Side-chain choices in a nanobody against TATA-box-binding protein

The starting design is a nanobody (VHH) modeled against the strands and neighboring loops of eukaryotic TATA-box-binding protein.

Target sequence: MSHSVAADQIMTDAHVKPPSASGIVPTLQNIVATVNLDCRLDLKTIALHARNAEYNPKRFAAVIMRIREPKTTALIFASGKMVVTGAKSEEMSKLAARKYARIIQKLGFQAKFTDFKIQNIVGSCDVKFPIRLEGLALNHGSFCSYEPELFPGLIYRMLRPKIVLLIFVSGKIVLTGAKVRDEIYAAFENIFPVLTEFRKP

Starting nanobody: QVQLQESGGGLVQPGGSLRLSCAASGFFSVDDLIYWVRQAPEKGLEWVSTIIIANGVIYYKDSVKGRFTVSRDNAKNTLYLQMNSLKPEDAAQYYCARKNIRTGTFYYRGQGTQVTVSS

Predicted complex (target, then binder):
């Protein structure tokens, strides 16, 4: 039997993606988060006893550790600070960070889980048409860096929201610098009319 | 401050292979683009490839696609450029360089490493 009540529940669902005039919603690709384990760590001990941990103090003052689910990478510092990268959602980033903290606890450290903070959200999408980057750069010069001799993408520094976009001739777009996912969505909706204006025939 | 050091250049015959390294003294920021560029005698700098640290996506100049591959060793904080099927036109001084896309203004390159392709 159909559930007309489910339609009402959909109207209030916090997981519903925002409406978009473009019809395109960027996909979250990478979340960078930090957390404080609030204890000092012996990195040599961690590297010796943890699976999938790498430590080369001559090159880097952090243990690099990986877990498979969620597939992420952690940088773990002797101060107890930890950086977690590679998750594709805020919830998975926090889950991964808790798993790393538990690994550290199981090694005998008095690790806590404090000050978890999303530092950067990266999104991407494809508008599916080519873009005249030279024209875009000339018209929006105050926002743009376009140096095709060094990088084929145009770097667009949007002010509201404060987001950096990488725009490619192919129509592929990378959005970075967000603290919340809505900034990714808003930045794309703001840039889409510009991309359309500079569509290659 | 992150310093970049290129290595792995040398003399190779056409069709041969070399693997270049770009070693960093510090961790790459999520806001970094890391480039491979090259300079042949009497020519300007030529872009070869870029990795976007934020998502790991790599772009290649068309003339090297399928022959060159960028990879990353996070434990050594090193990027590699694997060059296969080398041609005389690939001979150049190769540099890696870094740009922070948030600040927009600064990147270092190393001294470079020479690739020579001759029979």
């Amino acid at each position: 039997m159909s559930h007309s009540v489910a339609a009402d529940q959909i109207m209030t669902d916090a997981h519903v993606k925002p409406p978009s005039a473009s019809g395109i919603v960027p996909t979250l690709q990478n979340i960078v988060a930090t957390v404080n384990l609030d204890c000092r760590l012996d990195l040599k001990t961690i590297a010796l006893h943890a699976r999938n941990a790498e430590y080369n103090p001559k090159r880097f003052a952090a243990v690099i550790m990986r877990i498979r689910e969620p597939k992420t990478t952690a940088l773990i510092f002797a101060s107890g600070k930890m950086v977690v990268t590679g998750a594709k959602s805020e919830e998975m980033s926090k889950l991964a960070a808790r798993k790393y903290a538990r690994i550290i606890q199981k090694l005998g450290f008095q690790a806590k889980f404090t000050d978890f903070k999303i530092q950067n959200i990266v999104g991407s999408c494809d508008v599916k048409f080519p873009i005249r980057l030279e024209g875009l750069a000339l018209n929006h010069g105050s926002f743009c860096s376009y140096e095709p001799e060094l990088f084929p993408g145009l770097i667009y520094r949007m002010l509201r929201p404060k987001i950096v976009l990488l725009i490619f001739v192919s129509g592929k777009i990378v959005l970075t610098g967000a603290k919340v996912r809505d900034e990714i969505y808003a930045a794309f909706e703001n840039i889409f009319p510009v991309l359309t204006e500079f569509r290659k025939p | 401050q992150v310093q970049l050091q290129e290595s792995g250049g040398g003399l190779v015959q056409p069709g041969g292979s070399l693997r270049l390294s770009c070693a960093a003294s510090g961790f790459f920021s999520v806001d970094d683009l890391i480039y491979w560029v090259r300079q042949a005698p009497e020519k300007g700098l030529e872009w070869v490839s870029t990795i976007i640290i934020a998502n790991g996506v790599i772009y290649y100049k068309d003339s090297v696609k399928g022959r060159f591959t960028v990879s990353r060793d996070n434990a050594k904080n090193t990027l590699y450029l694997q060059m296969n099927s080398l041609k005389p036109e690939d001979a150049a001084q190769y540099y890696c360089a870094r740009k922070n896309i948030r600040t927009g203004t600064f990147y270092y390159r190393g001294q470079g490493t020479q690739v020579t392709v001759s029979s």

All structures and outcomes here are computed, and none has been checked by experiment. Residues are numbered sequentially along each chain, not by an antibody scheme, and mutations are always in the binder.

All three binding loops meet the target. In CDR1, F27 rests on target F60 and L75, V30 on target V32 and N120, and L33 on target F151. In CDR2, I52 lies against target F151, L166 and F168, with binder Y59 also touching F168. In CDR3, I101 covers target I155, V164 and L166, while K99 forms a salt bridge with target E147. The framework contributes too: W47 sits on target L150 and P152, and K76 and T78 hydrogen-bond to target R59.

Trial 1. With I to R at position 52, the binder is predicted to fall far below the starting design. The CDR2 isoleucine sits among target F151, L166 and F168, whereas the arginine variant cannot be placed reliably on the target. The likely reason is that these nonpolar side chains offer nothing to compensate for burying a long, charged group.

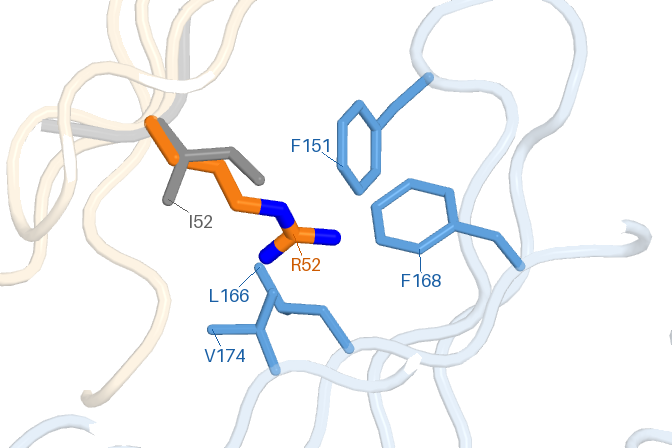
I to R at position 52, laid onto the earlier pose, with the old side chain gray, the new one orange, and target F151, L166, F168 and V174 blue. Only one of the repeated predictions is pictured each time, with dashes for its possible hydrogen bonds; the text counts only contacts that most of the models share.

Trial 2. Changing L to F at position 33, A to V at position 54 and Y to T at position 59 seems to hurt predicted binding severely. Beforehand, L33 touches target F151 and Y59 touches target F168, while A54 fits against target V122 and makes a backbone hydrogen bond to target N30. No dependable pose emerges afterward. Two positions gain bulk and one loses a ring, so either crowding or lost packing could be responsible.

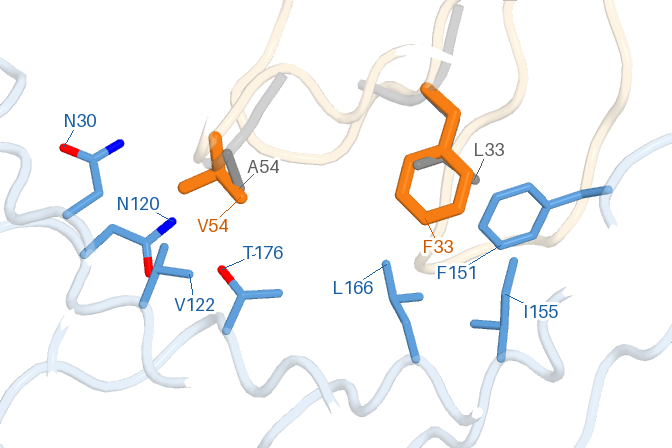
A to V at position 54 and L to F at position 33, laid onto the earlier pose near target N30, V122 and F151.

Trial 3. What D to S at position 31 and Y to E at position 59 do to modeled binding is reduce it sharply. D31 of CDR1 only grazes target N120 and T176, whereas Y59 leans on target F168. The variant has no settled position. Putting a carboxylate beside a phenylalanine is a plausible cost, though the serine may share the blame.

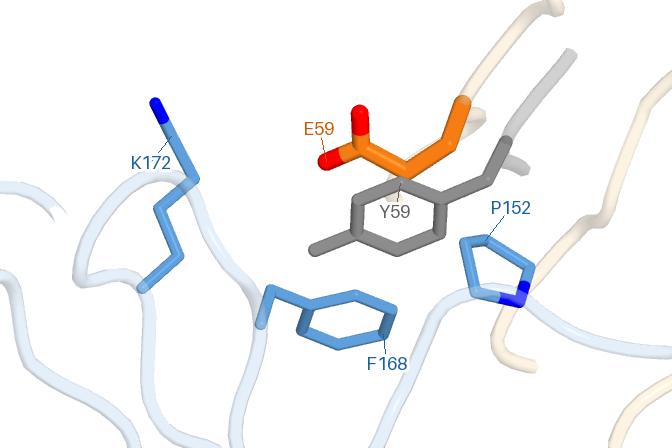
Y to E at position 59, with target P152, F168 and K172.

Trial 4. Modeled here are Y to F at position 59 and I to E at position 101, and they appear to impair binding greatly. Position 59 keeps the ring that meets target F168 but loses its hydroxyl. Position 101 brings a charge to where isoleucine covers target I155, V164 and L166. The latter looks chemically harsher, but the variant's placement is uncertain and the two effects cannot be separated.

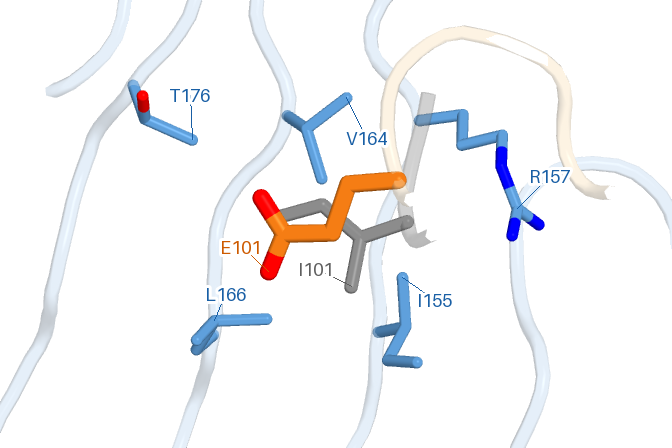
I to E at position 101, laid onto the earlier pose near target I155, R157, V164 and L166.

Trial 5. The predicted effect of I to N at position 101 is strongly detrimental. Besides its nonpolar contacts, I101 makes a backbone hydrogen bond to target R157. Asparagine could in principle keep that bond, yet no convincing complex forms. Since asparagine is uncharged and similar in size, this lone mutation suggests that the site needs a hydrophobic side chain.

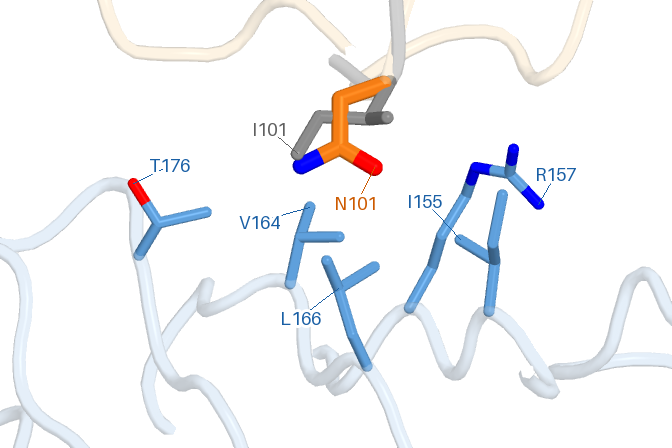
I to N at position 101, with target I155, R157, V164 and L166.

Trial 6. With F to W at position 27 and I to T at position 58, the binder is predicted to outperform the starting design. Tryptophan keeps the contacts with target F60 and L75 and also reaches I64, while position 58 in CDR2 has no lasting contact before or after. Elsewhere, binder D31 gains a hydrogen bond to target T176, and binder D73 no longer lies close to the like charge of target E54. The larger ring probably covers the hydrophobic patch better, although its contribution is not isolated. Both mutations are carried forward.

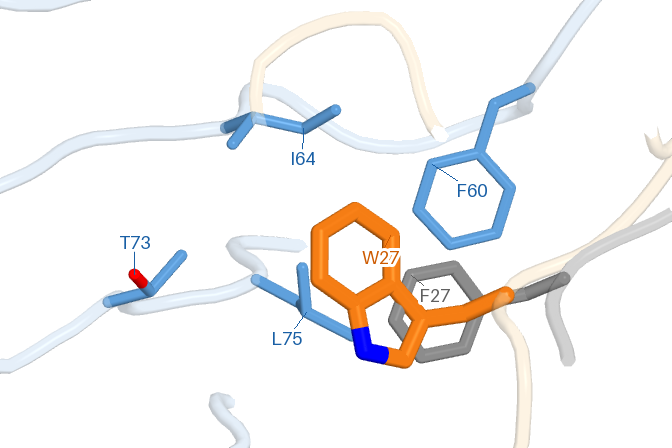
F to W at position 27, with target F60, I64, T73 and L75.

Trial 7. Changing D to E at position 31, I to L at position 52 and K to Y at position 99 seems to help predicted binding. The longer acid keeps a hydrogen bond to target N120 and trades the one to T176 for one to the backbone of G177. Leucine stays on target L166 and meets V174 in place of F168. In the best design so far, K99 simply rests on target I155; tyrosine preserves that contact and adds a hydrogen bond to target R157. Together, these changes apparently outweigh a new closeness between the positive charges of binder R102 and target K162. All three are kept.

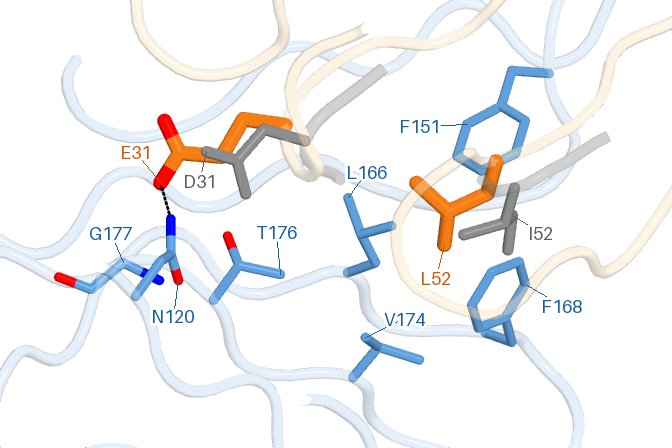
D to E at position 31 and I to L at position 52, with target N120, L166, F168, V174, T176 and G177.

Trial 8. What W to V at position 27, E to Y at position 31 and Y to F at position 59 do to computed binding is weaken it drastically. By now W27 spans target F60, I64, T73 and L75, and Y59 lies against target F151, P152 and F168. The variant finds no reliable fit. Valine is probably too small to replace the tryptophan, and tyrosine may not reproduce the hydrogen bonds of E31. Phenylalanine at 59 also features in trial 4, so the missing hydroxyl cannot be assumed harmless.

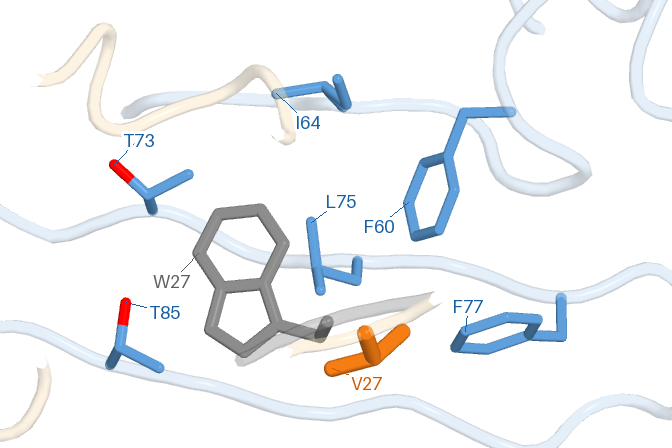
W to V at position 27, with target F60, I64, T73 and L75.

Trial 9. Modeled here is V to K at position 57, and it appears to enhance binding. Neither side chain at this CDR2 position holds a steady contact with the target, so the contacts do not explain the gain. The lysine joins the best design so far.

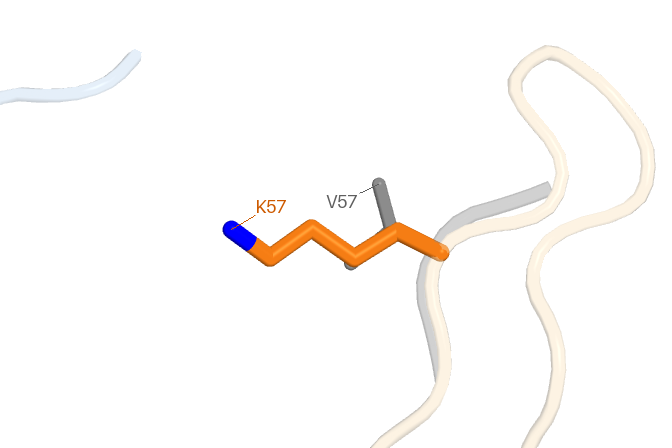
V to K at position 57, with no target residue near enough to draw.

Trial 10. The predicted effect of E to D at position 31 is detrimental. Aspartate still hydrogen-bonds to target N120, but returns to T176 in place of the G177 backbone. Binder V30 also loses its contact with target V122, and binder R102 leaves both target V164 and the like-charged K162. This reversal isolates one mutation from trial 7 and suggests that one extra methylene lets the acid reach its partners while the surrounding loops stay well seated. Glutamate stays.

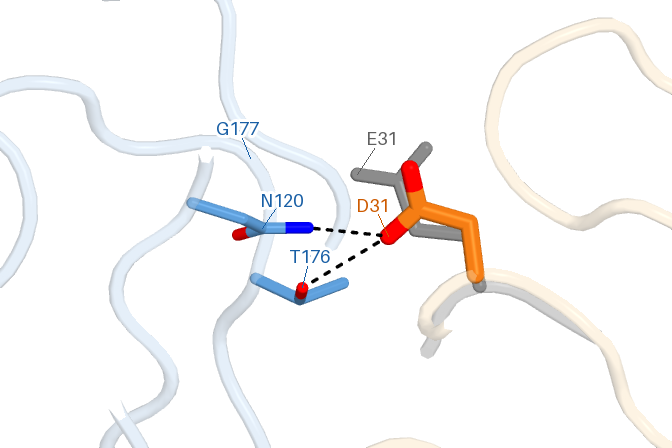
E to D at position 31, with target N120, T176 and G177.

Trial 11. With W to F at position 27, I to G at position 53 and R to K at position 102, the binder is predicted to fall far short of the best design so far. I53 has no regular partner, while R102 in CDR3 touches target V164 and makes a backbone hydrogen bond to target R157. The variant's pose is unresolved. Phenylalanine at 27 supports a pose in the starting design, so the smaller ring may not be the whole explanation. Glycine could loosen CDR2, and lysine could pack differently from arginine.

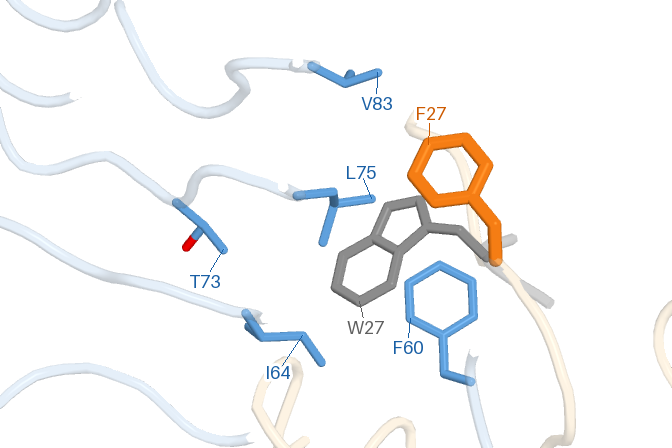
W to F at position 27, with target F60, I64, T73 and L75.

Trial 12. Changing I to A at position 53 seems to help predicted binding. The isoleucine has no steady contact, and alanine only brushes target N30, while binder T50 loses a hydrogen bond to the backbone of target L150. These contacts do not account for the improvement, though a smaller side chain might let CDR2 settle more easily. The alanine is carried forward.

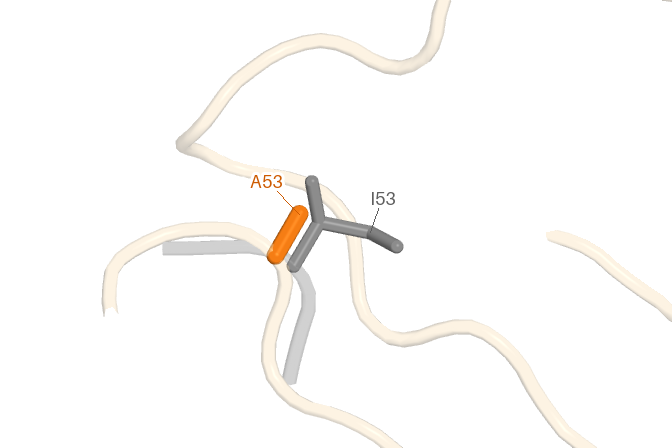
I to A at position 53, with no target residue close enough to show.

Trial 13. What G to R at position 26, W to F at position 27 and Y to F at position 99 do to modeled binding is reduce it greatly. G26 in CDR1 lightly touches target R59 and F60, so arginine would bring bulk and positive charge near another arginine. The other mutations shrink the ring at 27 and remove the hydroxyl that presumably bonds Y99 to target R157. Any of these could explain why no trustworthy pose is found.

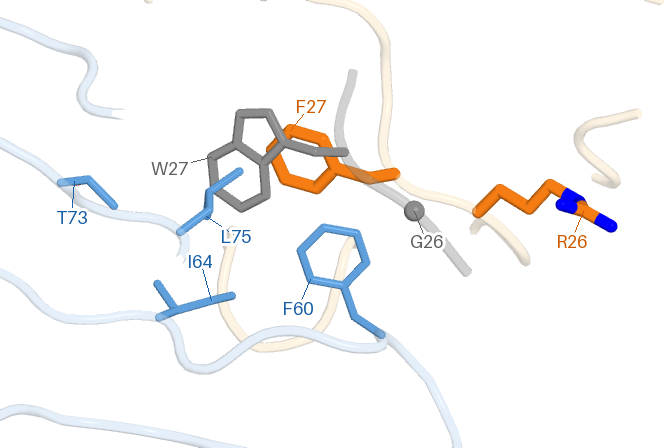
W to F at position 27 and G to R at position 26, with target F60, I64, T73 and L75.

Trial 14. Modeled here are K to E at position 57, I to L at position 101 and R to I at position 102, and they appear to impair binding severely. K57 now just skims target K172, while I101 and R102 both touch target V164 and make backbone hydrogen bonds to target R157. The variant cannot be positioned with confidence. Isoleucine at 102 would remove the like-charge pairing with target K162, but reshaping two adjacent CDR3 residues and giving up the helpful lysine may cost much more.

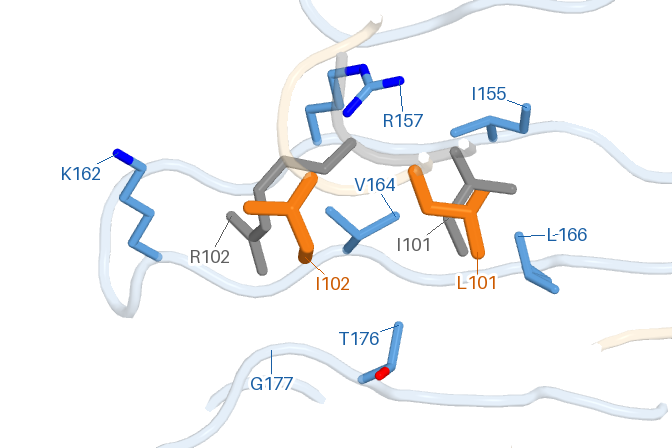
I to L at position 101 and R to I at position 102, with target I155, R157, K162, V164 and L166.

Trial 15. The predicted effect of Y to R at position 59 with I to L at position 101 is highly unfavorable. No clear binding arrangement remains. Arginine puts a charge where tyrosine lies on target F151, P152 and F168. Leucine is as hydrophobic as isoleucine but branches differently, and may fit target I155, V164 and L166 less well. Without a variant carrying leucine alone, its cost stays uncertain.

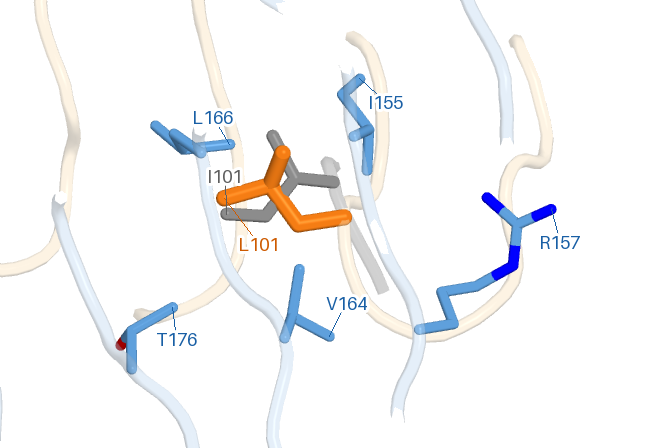
I to L at position 101, with target I155, R157, V164 and L166.

Trial 16. With E to H at position 31, L to H at position 33 and R to W at position 102, the binder is predicted to underperform the best design so far by a wide margin. The histidines replace an acid bonded to target N120 and G177 and a nonpolar contact with target F151. Tryptophan puts a rigid ring where flexible arginine meets target V164. The variant has no well-defined pose, and lost hydrogen bonds, added polarity or crowding could each contribute.

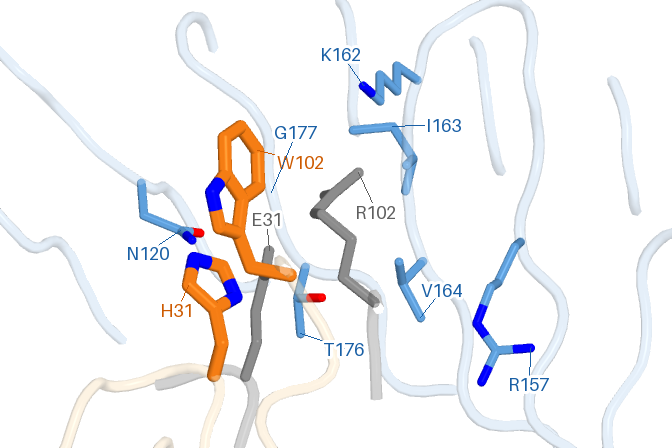
R to W at position 102 and E to H at position 31, laid onto the earlier pose near target N120, R157, K162, V164 and G177.

The best design overall comes from trial 12. It differs from the start in carrying W27, E31, L52, A53, K57, T58 and Y99. Its predicted binding is far better than that of the starting design, and its interface is modeled with confidence.

Final nanobody: QVQLQESGGGLVQPGGSLRLSCAASGWFSVEDLIYWVRQAPEKGLEWVSTILAANGKTYYKDSVKGRFTVSRDNAKNTLYLQMNSLKPEDAAQYYCARYNIRTGTFYYRGQGTQVTVSS

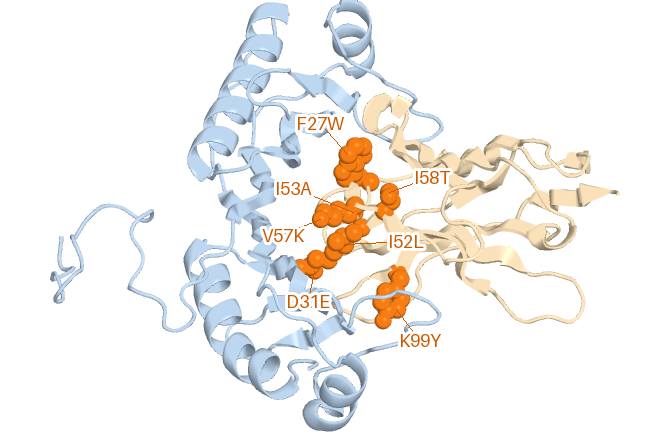
The final complex, with the target pale blue, the binder pale orange and the side chains that differ from the start as orange spheres.

The predictions favor a binder that covers this target's nonpolar surface with well-fitted hydrophobic side chains. That means a large aromatic at 27 for target F60, I64, T73 and L75, an aliphatic residue at 52 for target L166 and V174, and isoleucine at 101 for target I155, V164 and L166. Binder L33, W47 and Y59 cover the target loop from L150 to P152, although W47 is never varied and the other two change only alongside other mutations.

Among polar contacts, the predictions favor glutamate over aspartate at 31, reaching target N120 and the G177 backbone. The favored design also engages target R157 through tyrosine at 99 and backbone hydrogen bonds at 101 and 102. Alanine at 53 and lysine at 57 each help for reasons the contacts leave open.

The clearest things to avoid are a charged side chain such as arginine at 52 and a polar one at 101. Smaller residues at 27 and replacements for L33, Y59 or R102 also deserve caution, though the evidence there comes only from combined mutations.